Client: The target is a CSD domain-containing protein: MTGTVKFFNESKGYGFITNDETGSDIFVHATALNGVELKEGDKVEYEEEEGRKGMVAAQVQVVD

The starting antibody Fv, with each chain numbered sequentially, is: VH: EVQLVESGGGLVQPDGSLRLSCAVSGYSVTSYNPNNWIRQTPGKGLEWVASVGYKGATDYNPSVKGRITISRDGSKNTFYLQMNSLRAEDTAVYYCAKLNITDFIEDFDVWGQGTLVTVSS VL: DIQLTQSPSSLSASVGDRVTITCRASKSLIFFGSNALNWYQQKPGRAPKLLIYAASSLESGVPSRFSGSGSGTHFTLTISSLQPEDFATYYCQQGLGDPLTFGQGTKVEIK

A model of the two together, with the target as the first chain:
Amino acid sequence: MTGTVKFFNESKGYGFITNDETGSDIFVHATALNGVELKEGDKVEYEEEEGRKGMVAAQVQVVD
Amino acid sequence: EVQLVESGGGLVQPDGSLRLSCAVSGYSVTSYNPNNWIRQTPGKGLEWVASVGYKGATDYNPSVKGRITISRDGSKNTFYLQMNSLRAEDTAVYYCAKLNITDFIEDFDVWGQGTLVTVSS
Amino acid sequence: DIQLTQSPSSLSASVGDRVTITCRASKSLIFFGSNALNWYQQKPGRAPKLLIYAASSLESGVPSRFSGSGSGTHFTLTISSLQPEDFATYYCQQGLGDPLTFGQGTKVEIK
């Protein structure tokens, strides 16, 4: 899936990605980033995975 | 098992300083979940004070700005609250707590036992 | 700051009673389709313990007699059949932050 980072809160280690096709927002936690830094507006590829309260982003990579 | 243990509370005179410690086991203080201080007074109830978390970023309640500093030491798996220029209003039980944000609902899932700070002569 | 106001401030009830506690927020707590409202139990001399997260989700190990409901600015914690060990003070907490805030508490006393 591809998306655009809506925001990322550095002090809390989380943010949201907007899916480029659906416009839906998905939660991303720093544990899914494997050292990748995110900022508002970054283009990303990601997978969905089940979290405590629904689907979350996983295997997130910044794309050009 | 995740466990947080506070220490360093006690009696201190006004305008004094005190450093609280929270020893952590079951996860690393340098990991992704924020490490927090929360205080409780009979009059004001529970008040979030400060956090240090992802990449060492810090955040503070505006009510404590300028006098309180949160920090961590990954080698000791401990985080700290440095309190300066203490006032009577800082008298409280201080808890350390782990913030859970893995599903964007910010809740405190594990707490320490608390340490009492009393500011009086 | 988001203010959380609990009602009642205290109550007395008998074992077996149904108890309902409310929490009202000064601002909607809906965040990306979920309610950022949590409930804690605190017994005298102890730290708070998480009971309910996201308004209605029961934390692991919490008895099923506890339930949460509500949305937006109005939330309830219900104890369906009060037990002697439920004597405690209950707090709501909003998880939106900026800063994180707690309700003033509701003390539940067993008659």
């Amino acid at each position: 899936m591809t998306g655009t980072v809506k925001f990322f809160n550095e002090s809390k280690g989380y943010g949201f990605i907007t899916n480029d096709e659906t416009g839906s927002d998905i939660f991303v936690h720093a544990t899914a980033l494997n050292g990748v830094e995110l900022k508002e507006g970054d283009k990303v590829e990601y997978e969905e995975e089940e979290g405590r309260k629904g689907m979350v982003a996983a295997q997130v990579q910044v794309v050009d | 098992e995740v466990q947080l243990v506070e220490s360093g509370g006690g009696l201190v005179q006004p305008d004094g300083s005190l450093r609280l410690s929270c020893a952590v086991s079951g996860y690393s203080v340098t990991s992704y979940n924020p490490n927090n201080w929360i205080r409780q007074t009979p009059g004001k109830g529970l008040e979030w004070v400060a956090s240090v978390g992802y990449k060492g970023a810090t955040d503070y309640n505006p009510s404590v700005k300028g006098r309180i500093t949160i920090s961590r030491d990954g080698s000791k798996n401990t985080f700290y609250l440095q309190m300066n220029s203490l006032r009577a209003e800082d008298t409280a039980v201080y808890y350390c707590a782990k913030l859970n944000i893995t599903d964007f609902i910010e809740d405190f899932d594990v707490w320490g036992q608390g340490t009492l700070v009393t500011v009086s002569s | 700051d988001i203010q959380l106001t609990q009602s009642p401030s205290s109550l007395s009830a008998s074992v077996g009673d149904r108890v309902t506690i409310t929490c009202r927020a000064s601002k909607s707590l809906i965040f990306f389709g979920s309610n950022a409202l949590n409930w804690y139990q605190q017994k005298p001399g102890r730290a708070p313990k998480l009971l309910i997260y996201a308004a209605s989700s029961l934390e692991s190990g919490v008895p099923s007699r506890f339930s949460g409901s509500g949305s937006g600015t109005h939330f309830t914690l219900t104890i369906s059949s009060l037990q002697p060990e439920d004597f405690a003070t209950y707090y709501c907490q909003q998880g939106l932050g900026d800063p994180l805030t707690f309700g003033q508490g509701t003390k539940v006393e067993i008659k």

Consultant: All structures and binding effects here are computed, and only experiments could confirm them.

Client: What does HC A57I + LC F32Y do? HC A57 touches the target's S11, and LC F32 lies against its K6, F7, F16 and D25.

Consultant: Predicted binding is unchanged. HC I57 also reaches target E10 and LC Y32 keeps the same neighbors, but HC Y32 and HC Y54 lose contacts, perhaps offsetting the gain.

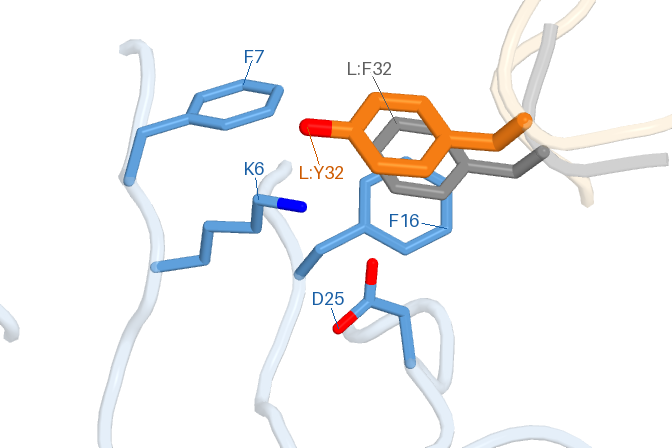
LC F32Y beside target K6, F7, F16 and D25, with the old side chain gray, the new orange and the target blue. In every panel, a dashed line is a polar contact in that particular model; the discussion ignores those that don't recur across predictions.

Client: And HC F104G + LC S57D? The phenylalanine meets target F16 and F27; the serine hydrogen-bonds to target K53.

Consultant: Predicted binding is improved, making this the running best. LC D57 forms a salt bridge with K53. Glycine gives up most aromatic contact but may let CDR-H3 resettle: HC I101 reaches F27, and HC T102 hydrogen-bonds to target R52. Either change could be responsible.

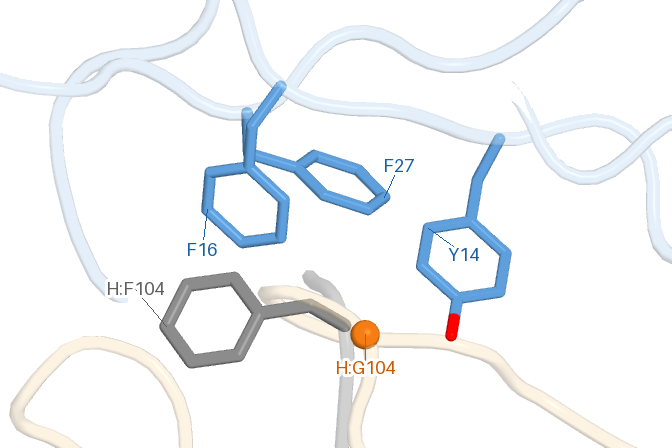
HC F104G near target Y14, F16 and F27.

Client: What about HC I101Y + LC F31T? The isoleucine contacts target K12, Y14 and F27; the phenylalanine grazes F7, Y14 and F16.

Consultant: The pair reduces predicted binding. HC Y101 hydrogen-bonds to the K12 backbone but trades F27 for H29, while LC T31 loses contact. Poorer coverage of the target's aromatic rings may be the cost.

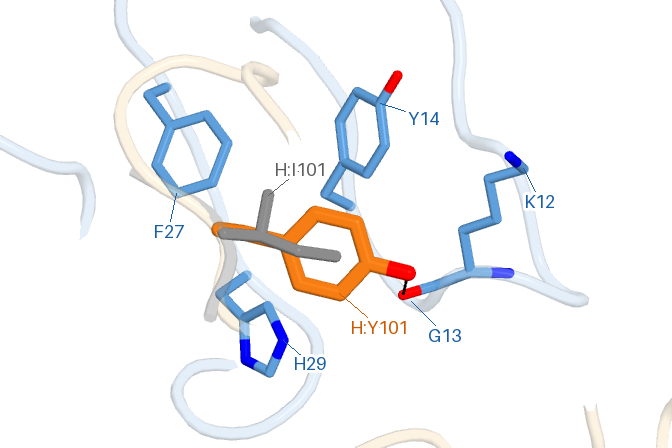
HC I101Y among target K12, Y14, F27 and H29.

Client: HC T102 rests against target R52 and hydrogen-bonds to it. How does HC T102I fare?

Consultant: Predicted binding is reduced. Isoleucine still touches R52 but lacks the hydroxyl for that bond. R52 also loses its salt bridges to HC D107 and LC E59, which probably matters in this setting.

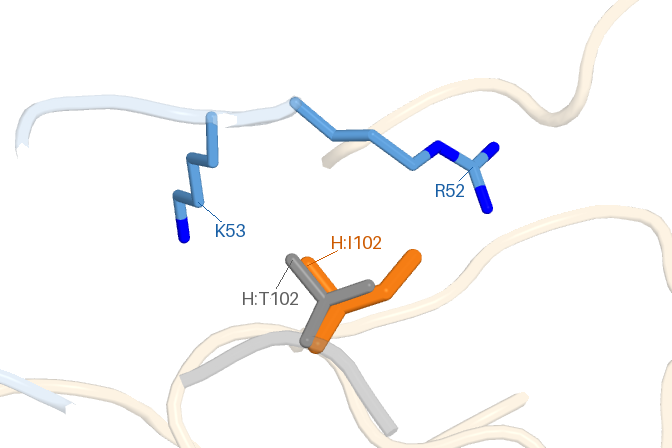
HC T102I beside target R52 and K53.

Client: And HC G104P + LC E59L? The glycine skims target Y14, F16 and F27; the glutamate pairs with target R52.

Consultant: Here predicted binding is reduced. Proline contacts F16 and F27, but leucine loses the salt bridge and HC T102 leaves R52. A stiffer loop or the missing charge could explain it.

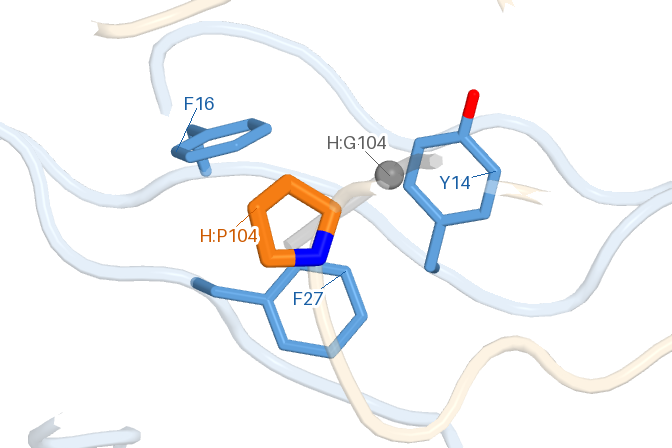
HC G104P near target Y14, F16 and F27.

Client: What of HC A57I + LC F32Y + LC G95S? The first two sites still touch target S11 and the patch around F7; the glycine has no stable contact.

Consultant: With improved predicted binding, this becomes the running best. HC I57 adds target E10, and hydrogen bonds appear between the HC Y54 and S11 backbones and from HC E106 to Y14. LC S95 stays off the target. It might act indirectly, but the background has also changed since the pair's earlier test.

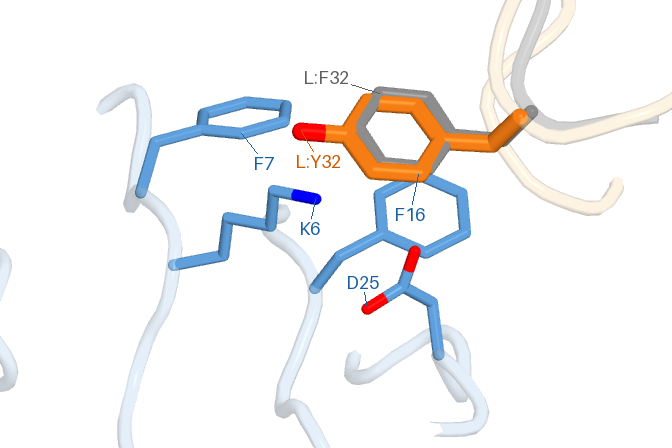
LC F32Y against target K6, F7, F16 and D25.

Client: Next is HC Y32F + HC Y54D + HC G104E. The first tyrosine touches target H29, A30 and T31, the second E10, S11, G13 and A30; the glycine's backbone bonds to Y14.

Consultant: Predicted binding is greatly reduced. HC F32 keeps its neighbors, but HC D54 retains only the S11 backbone bond, and HC E104 lies against F16. Carboxylates near acidic E10 and an aromatic ring plausibly fit poorly.

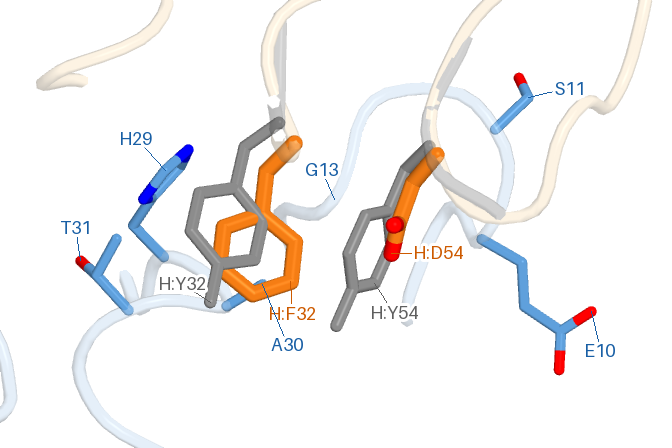
HC Y32F + HC Y54D near target E10, S11, H29, A30 and T31.

Client: HC D103 only brushes target F16, F27, K53, G54 and V56. What does HC D103E do?

Consultant: It improves predicted binding and gives a new running best. Glutamate nestles against F27, G51, R52, K53 and V56, hydrogen-bonding to the backbone of R52, K53 and G54. The extra methylene probably brings its carboxylate within reach of that loop's amides.

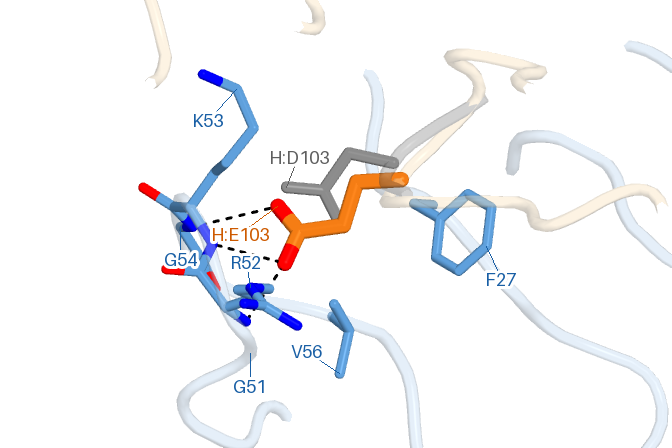
HC D103E with target F27, G51, R52, K53, G54 and V56.

Client: And HC T102I now, with the threonine touching target R52 and K53?

Consultant: The result is reduced predicted binding. Isoleucine keeps both neighbors, so the contacts offer no explanation.

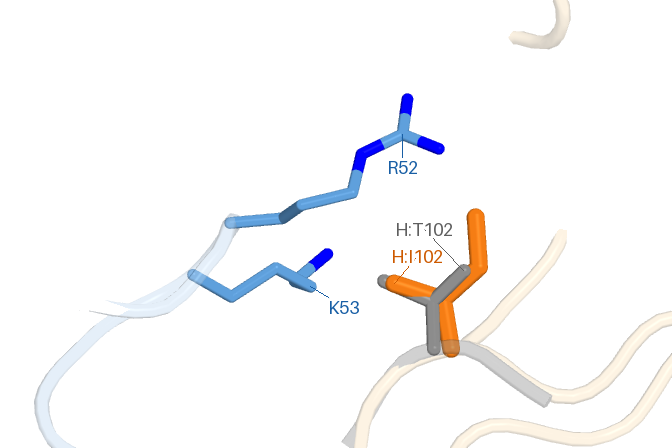
HC T102I next to target R52 and K53.

Client: What about LC L100Y, where leucine hardly reaches target K12?

Consultant: That leaves predicted binding unchanged. The tyrosine hydrogen-bonds to K12, but losses elsewhere, including the salt bridge from HC K55 to target E37, may cancel the benefit.

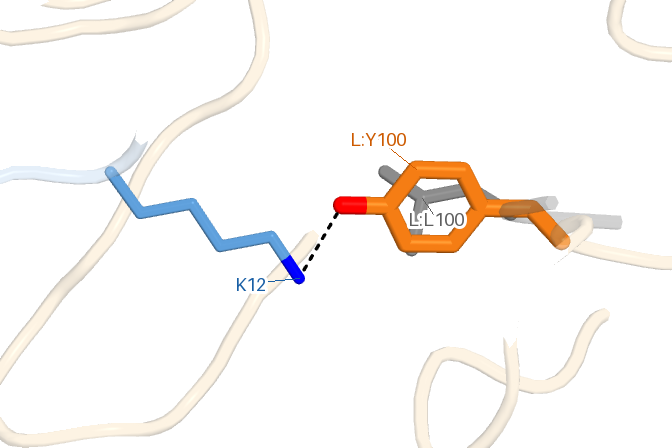
LC L100Y beside target K12.

Client: Consider HC K55Q + HC I57F + LC Y32I. The lysine pairs with target E10 and E37, the isoleucine touches E10 and S11, and the tyrosine covers K6, F7, F16 and D25.

Consultant: Predicted binding is sharply reduced. HC F57 keeps its contacts, but neutral HC Q55 loses the salt bridges, and LC I32 no longer reaches K6 or F7. The missing charge and ring are both likely contributors.

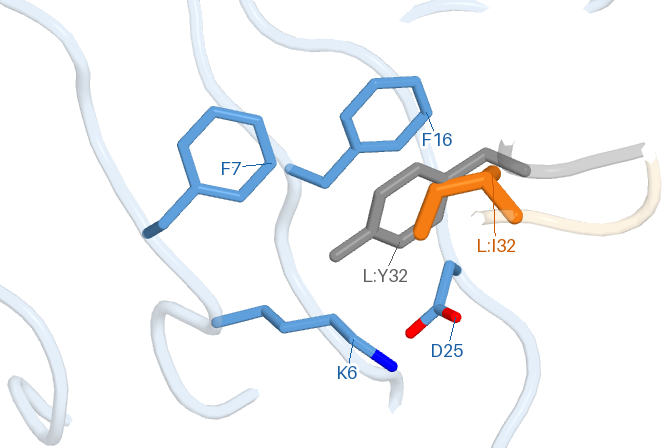
LC Y32I near target K6, F7, F16 and D25.

Client: And HC Y32W + HC E103Y + LC F31W? The tyrosine meets target H29, A30 and T31, the glutamate holds the R52 loop, and the phenylalanine touches F7 and F16.

Consultant: Together they reduce predicted binding greatly. HC W32 loses A30, HC Y103 loses G51 and R52, and LC W31 loses F16. These bulkier side chains seem to fit less closely.

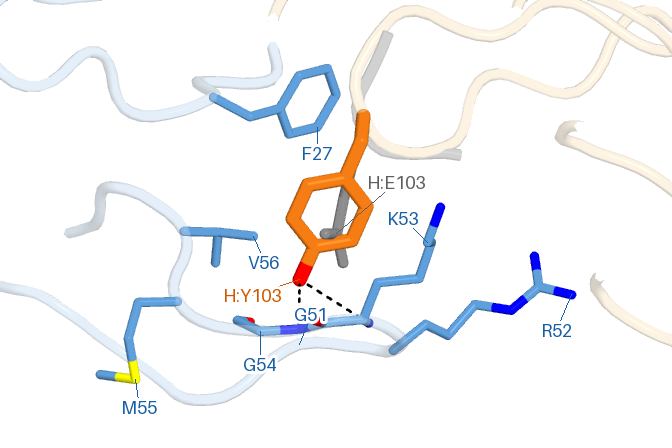
HC E103Y by target F27, R52, K53, G54 and V56.

Client: How about HC I57V + HC T102I + LC D57S? The isoleucine contacts target E10 and S11, the threonine R52 and K53, and the aspartate pairs with K53.

Consultant: Predicted binding comes out reduced. Valine keeps its neighbors, but HC I102 and LC S57 both leave K53, and HC K55 loses its salt bridges. Weaker charge pairing is a plausible cause.

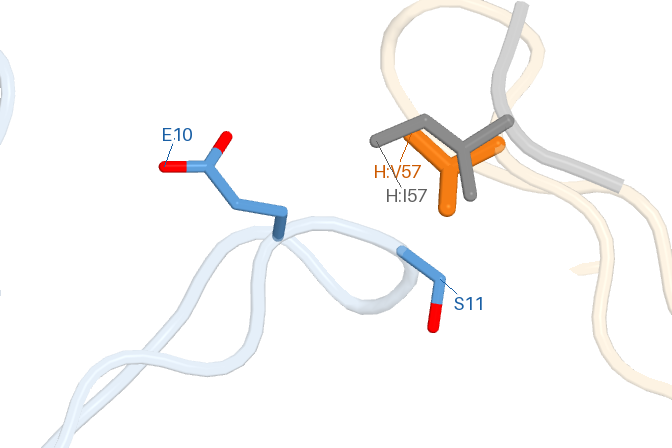
HC I57V beside target E10 and S11.

Client: What of HC T102I + HC D107Y + LC L100Y? The threonine touches target R52 and K53, the aspartate has no lasting contact, and the leucine grazes K12.

Consultant: Predicted binding is improved, and this is now the running best. LC Y100 hydrogen-bonds to K12, the HC I57 backbone bonds to S11, and HC I102 keeps R52. Neither HC T102I nor LC L100Y helps alone, so HC Y107, though off the target, may reshape the loop, or the changes may cooperate.

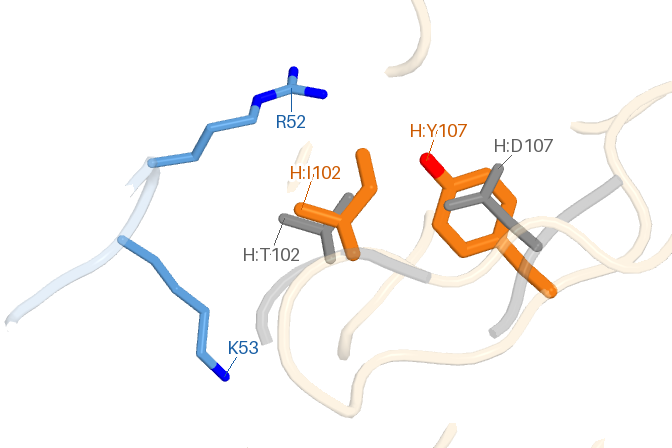
HC T102I + HC D107Y near target R52 and K53.

Client: And HC Y32Q + HC E103K + HC G104F? The tyrosine touches target G13, H29 and A30, the glutamate bonds to the R52 and K53 backbone, and the glycine skims Y14, F16 and F27.

Consultant: Predicted binding is greatly reduced, and the complex cannot be modelled reliably. New contacts are therefore unknown, though lysine would plausibly be repelled by R52 and K53.

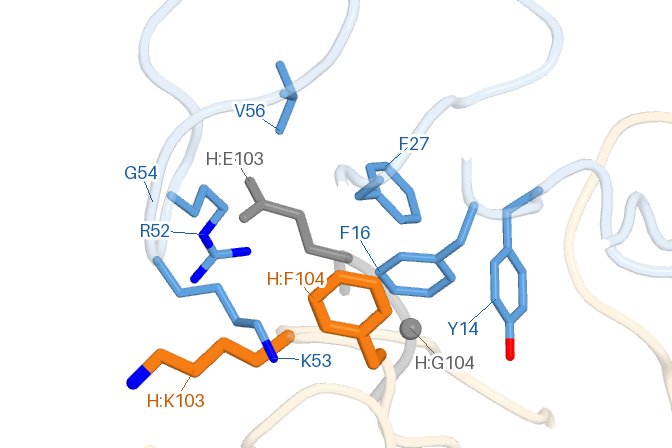
HC E103K + HC G104F, overlaid on the earlier pose, near target F16, F27, R52 and K53.

Client: What about HC I57S + LC Y32F? The isoleucine contacts target E10 and S11; the tyrosine covers K6, F7, F16 and D25.

Consultant: This design has reduced predicted binding. LC F32 keeps those neighbors, but HC S57 loses E10 and the backbone bond to S11, and HC K55 unpairs from E10. A looser hold on that loop may be why.

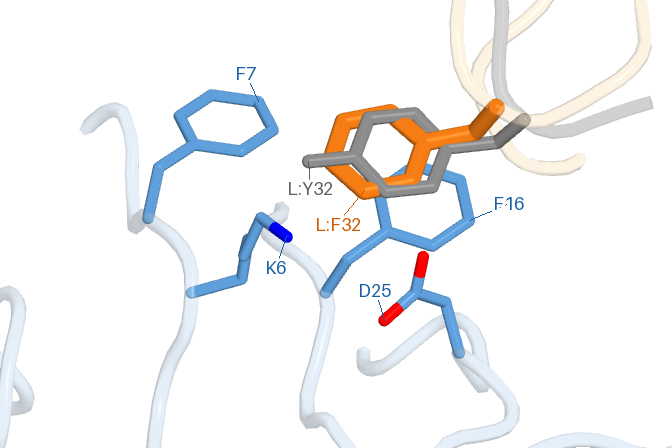
LC Y32F against target K6, F7, F16 and D25.

Client: And HC P34R + HC E103V + HC E106F? Proline touches target K12, HC E103 holds the R52 loop, and HC E106 pairs with K12 and hydrogen-bonds to Y14.

Consultant: A large reduction in predicted binding follows. Arginine and valine make only glancing contact, while phenylalanine touches K12 and Y14 without polar bonds. Removing both carboxylates and adding positive charge near K12 probably suits this basic surface badly.

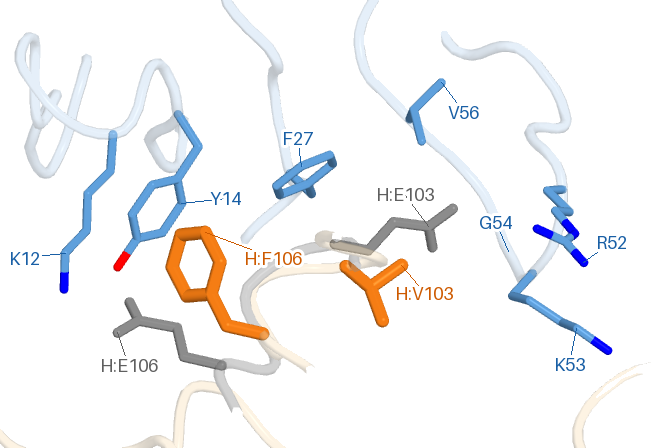
HC E103V + HC E106F near target K12, Y14, R52 and K53.

Client: Which design is best overall?

Consultant: The one carrying HC A57I + HC T102I + HC D103E + HC F104G + HC D107Y + LC F32Y + LC S57D + LC G95S + LC L100Y. Its predicted binding is greatly improved over the start, with a confidently modelled interface.

Its sequence is: VH: EVQLVESGGGLVQPDGSLRLSCAVSGYSVTSYNPNNWIRQTPGKGLEWVASVGYKGITDYNPSVKGRITISRDGSKNTFYLQMNSLRAEDTAVYYCAKLNIIEGIEYFDVWGQGTLVTVSS VL: DIQLTQSPSSLSASVGDRVTITCRASKSLIFYGSNALNWYQQKPGRAPKLLIYAASDLESGVPSRFSGSGSGTHFTLTISSLQPEDFATYYCQQSLGDPYTFGQGTKVEIK

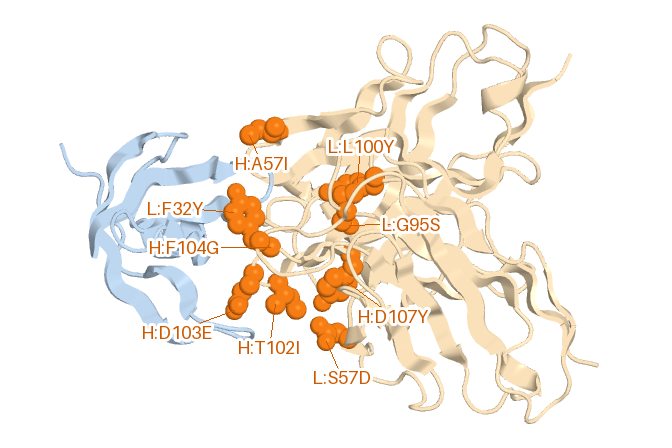
The final complex, with the target pale blue, the binder pale orange and changed side chains as orange spheres.

Client: So what does this target want from a binder?

Consultant: The predictions most clearly favor glutamate at HC 103, long enough to reach the backbone of target R52 and K53. With less certainty, they favor glutamate at HC 106 and tyrosine at LC 100 for target K12, and lysine at HC 55 and isoleucine at HC 57 for the E10 and S11 loop. The target's aromatic face appears to suit rings at LC 31 and LC 32, isoleucine at HC 101 and a flexible glycine at HC 104, with tyrosines at HC 32 and HC 54 alongside.

They disfavor HC T102I on its own. Judging from combined changes, they also disfavor positive charge near target K12, R52 or K53, lost salt bridges, an acid at HC 54, and oversized rings at sites that already fit.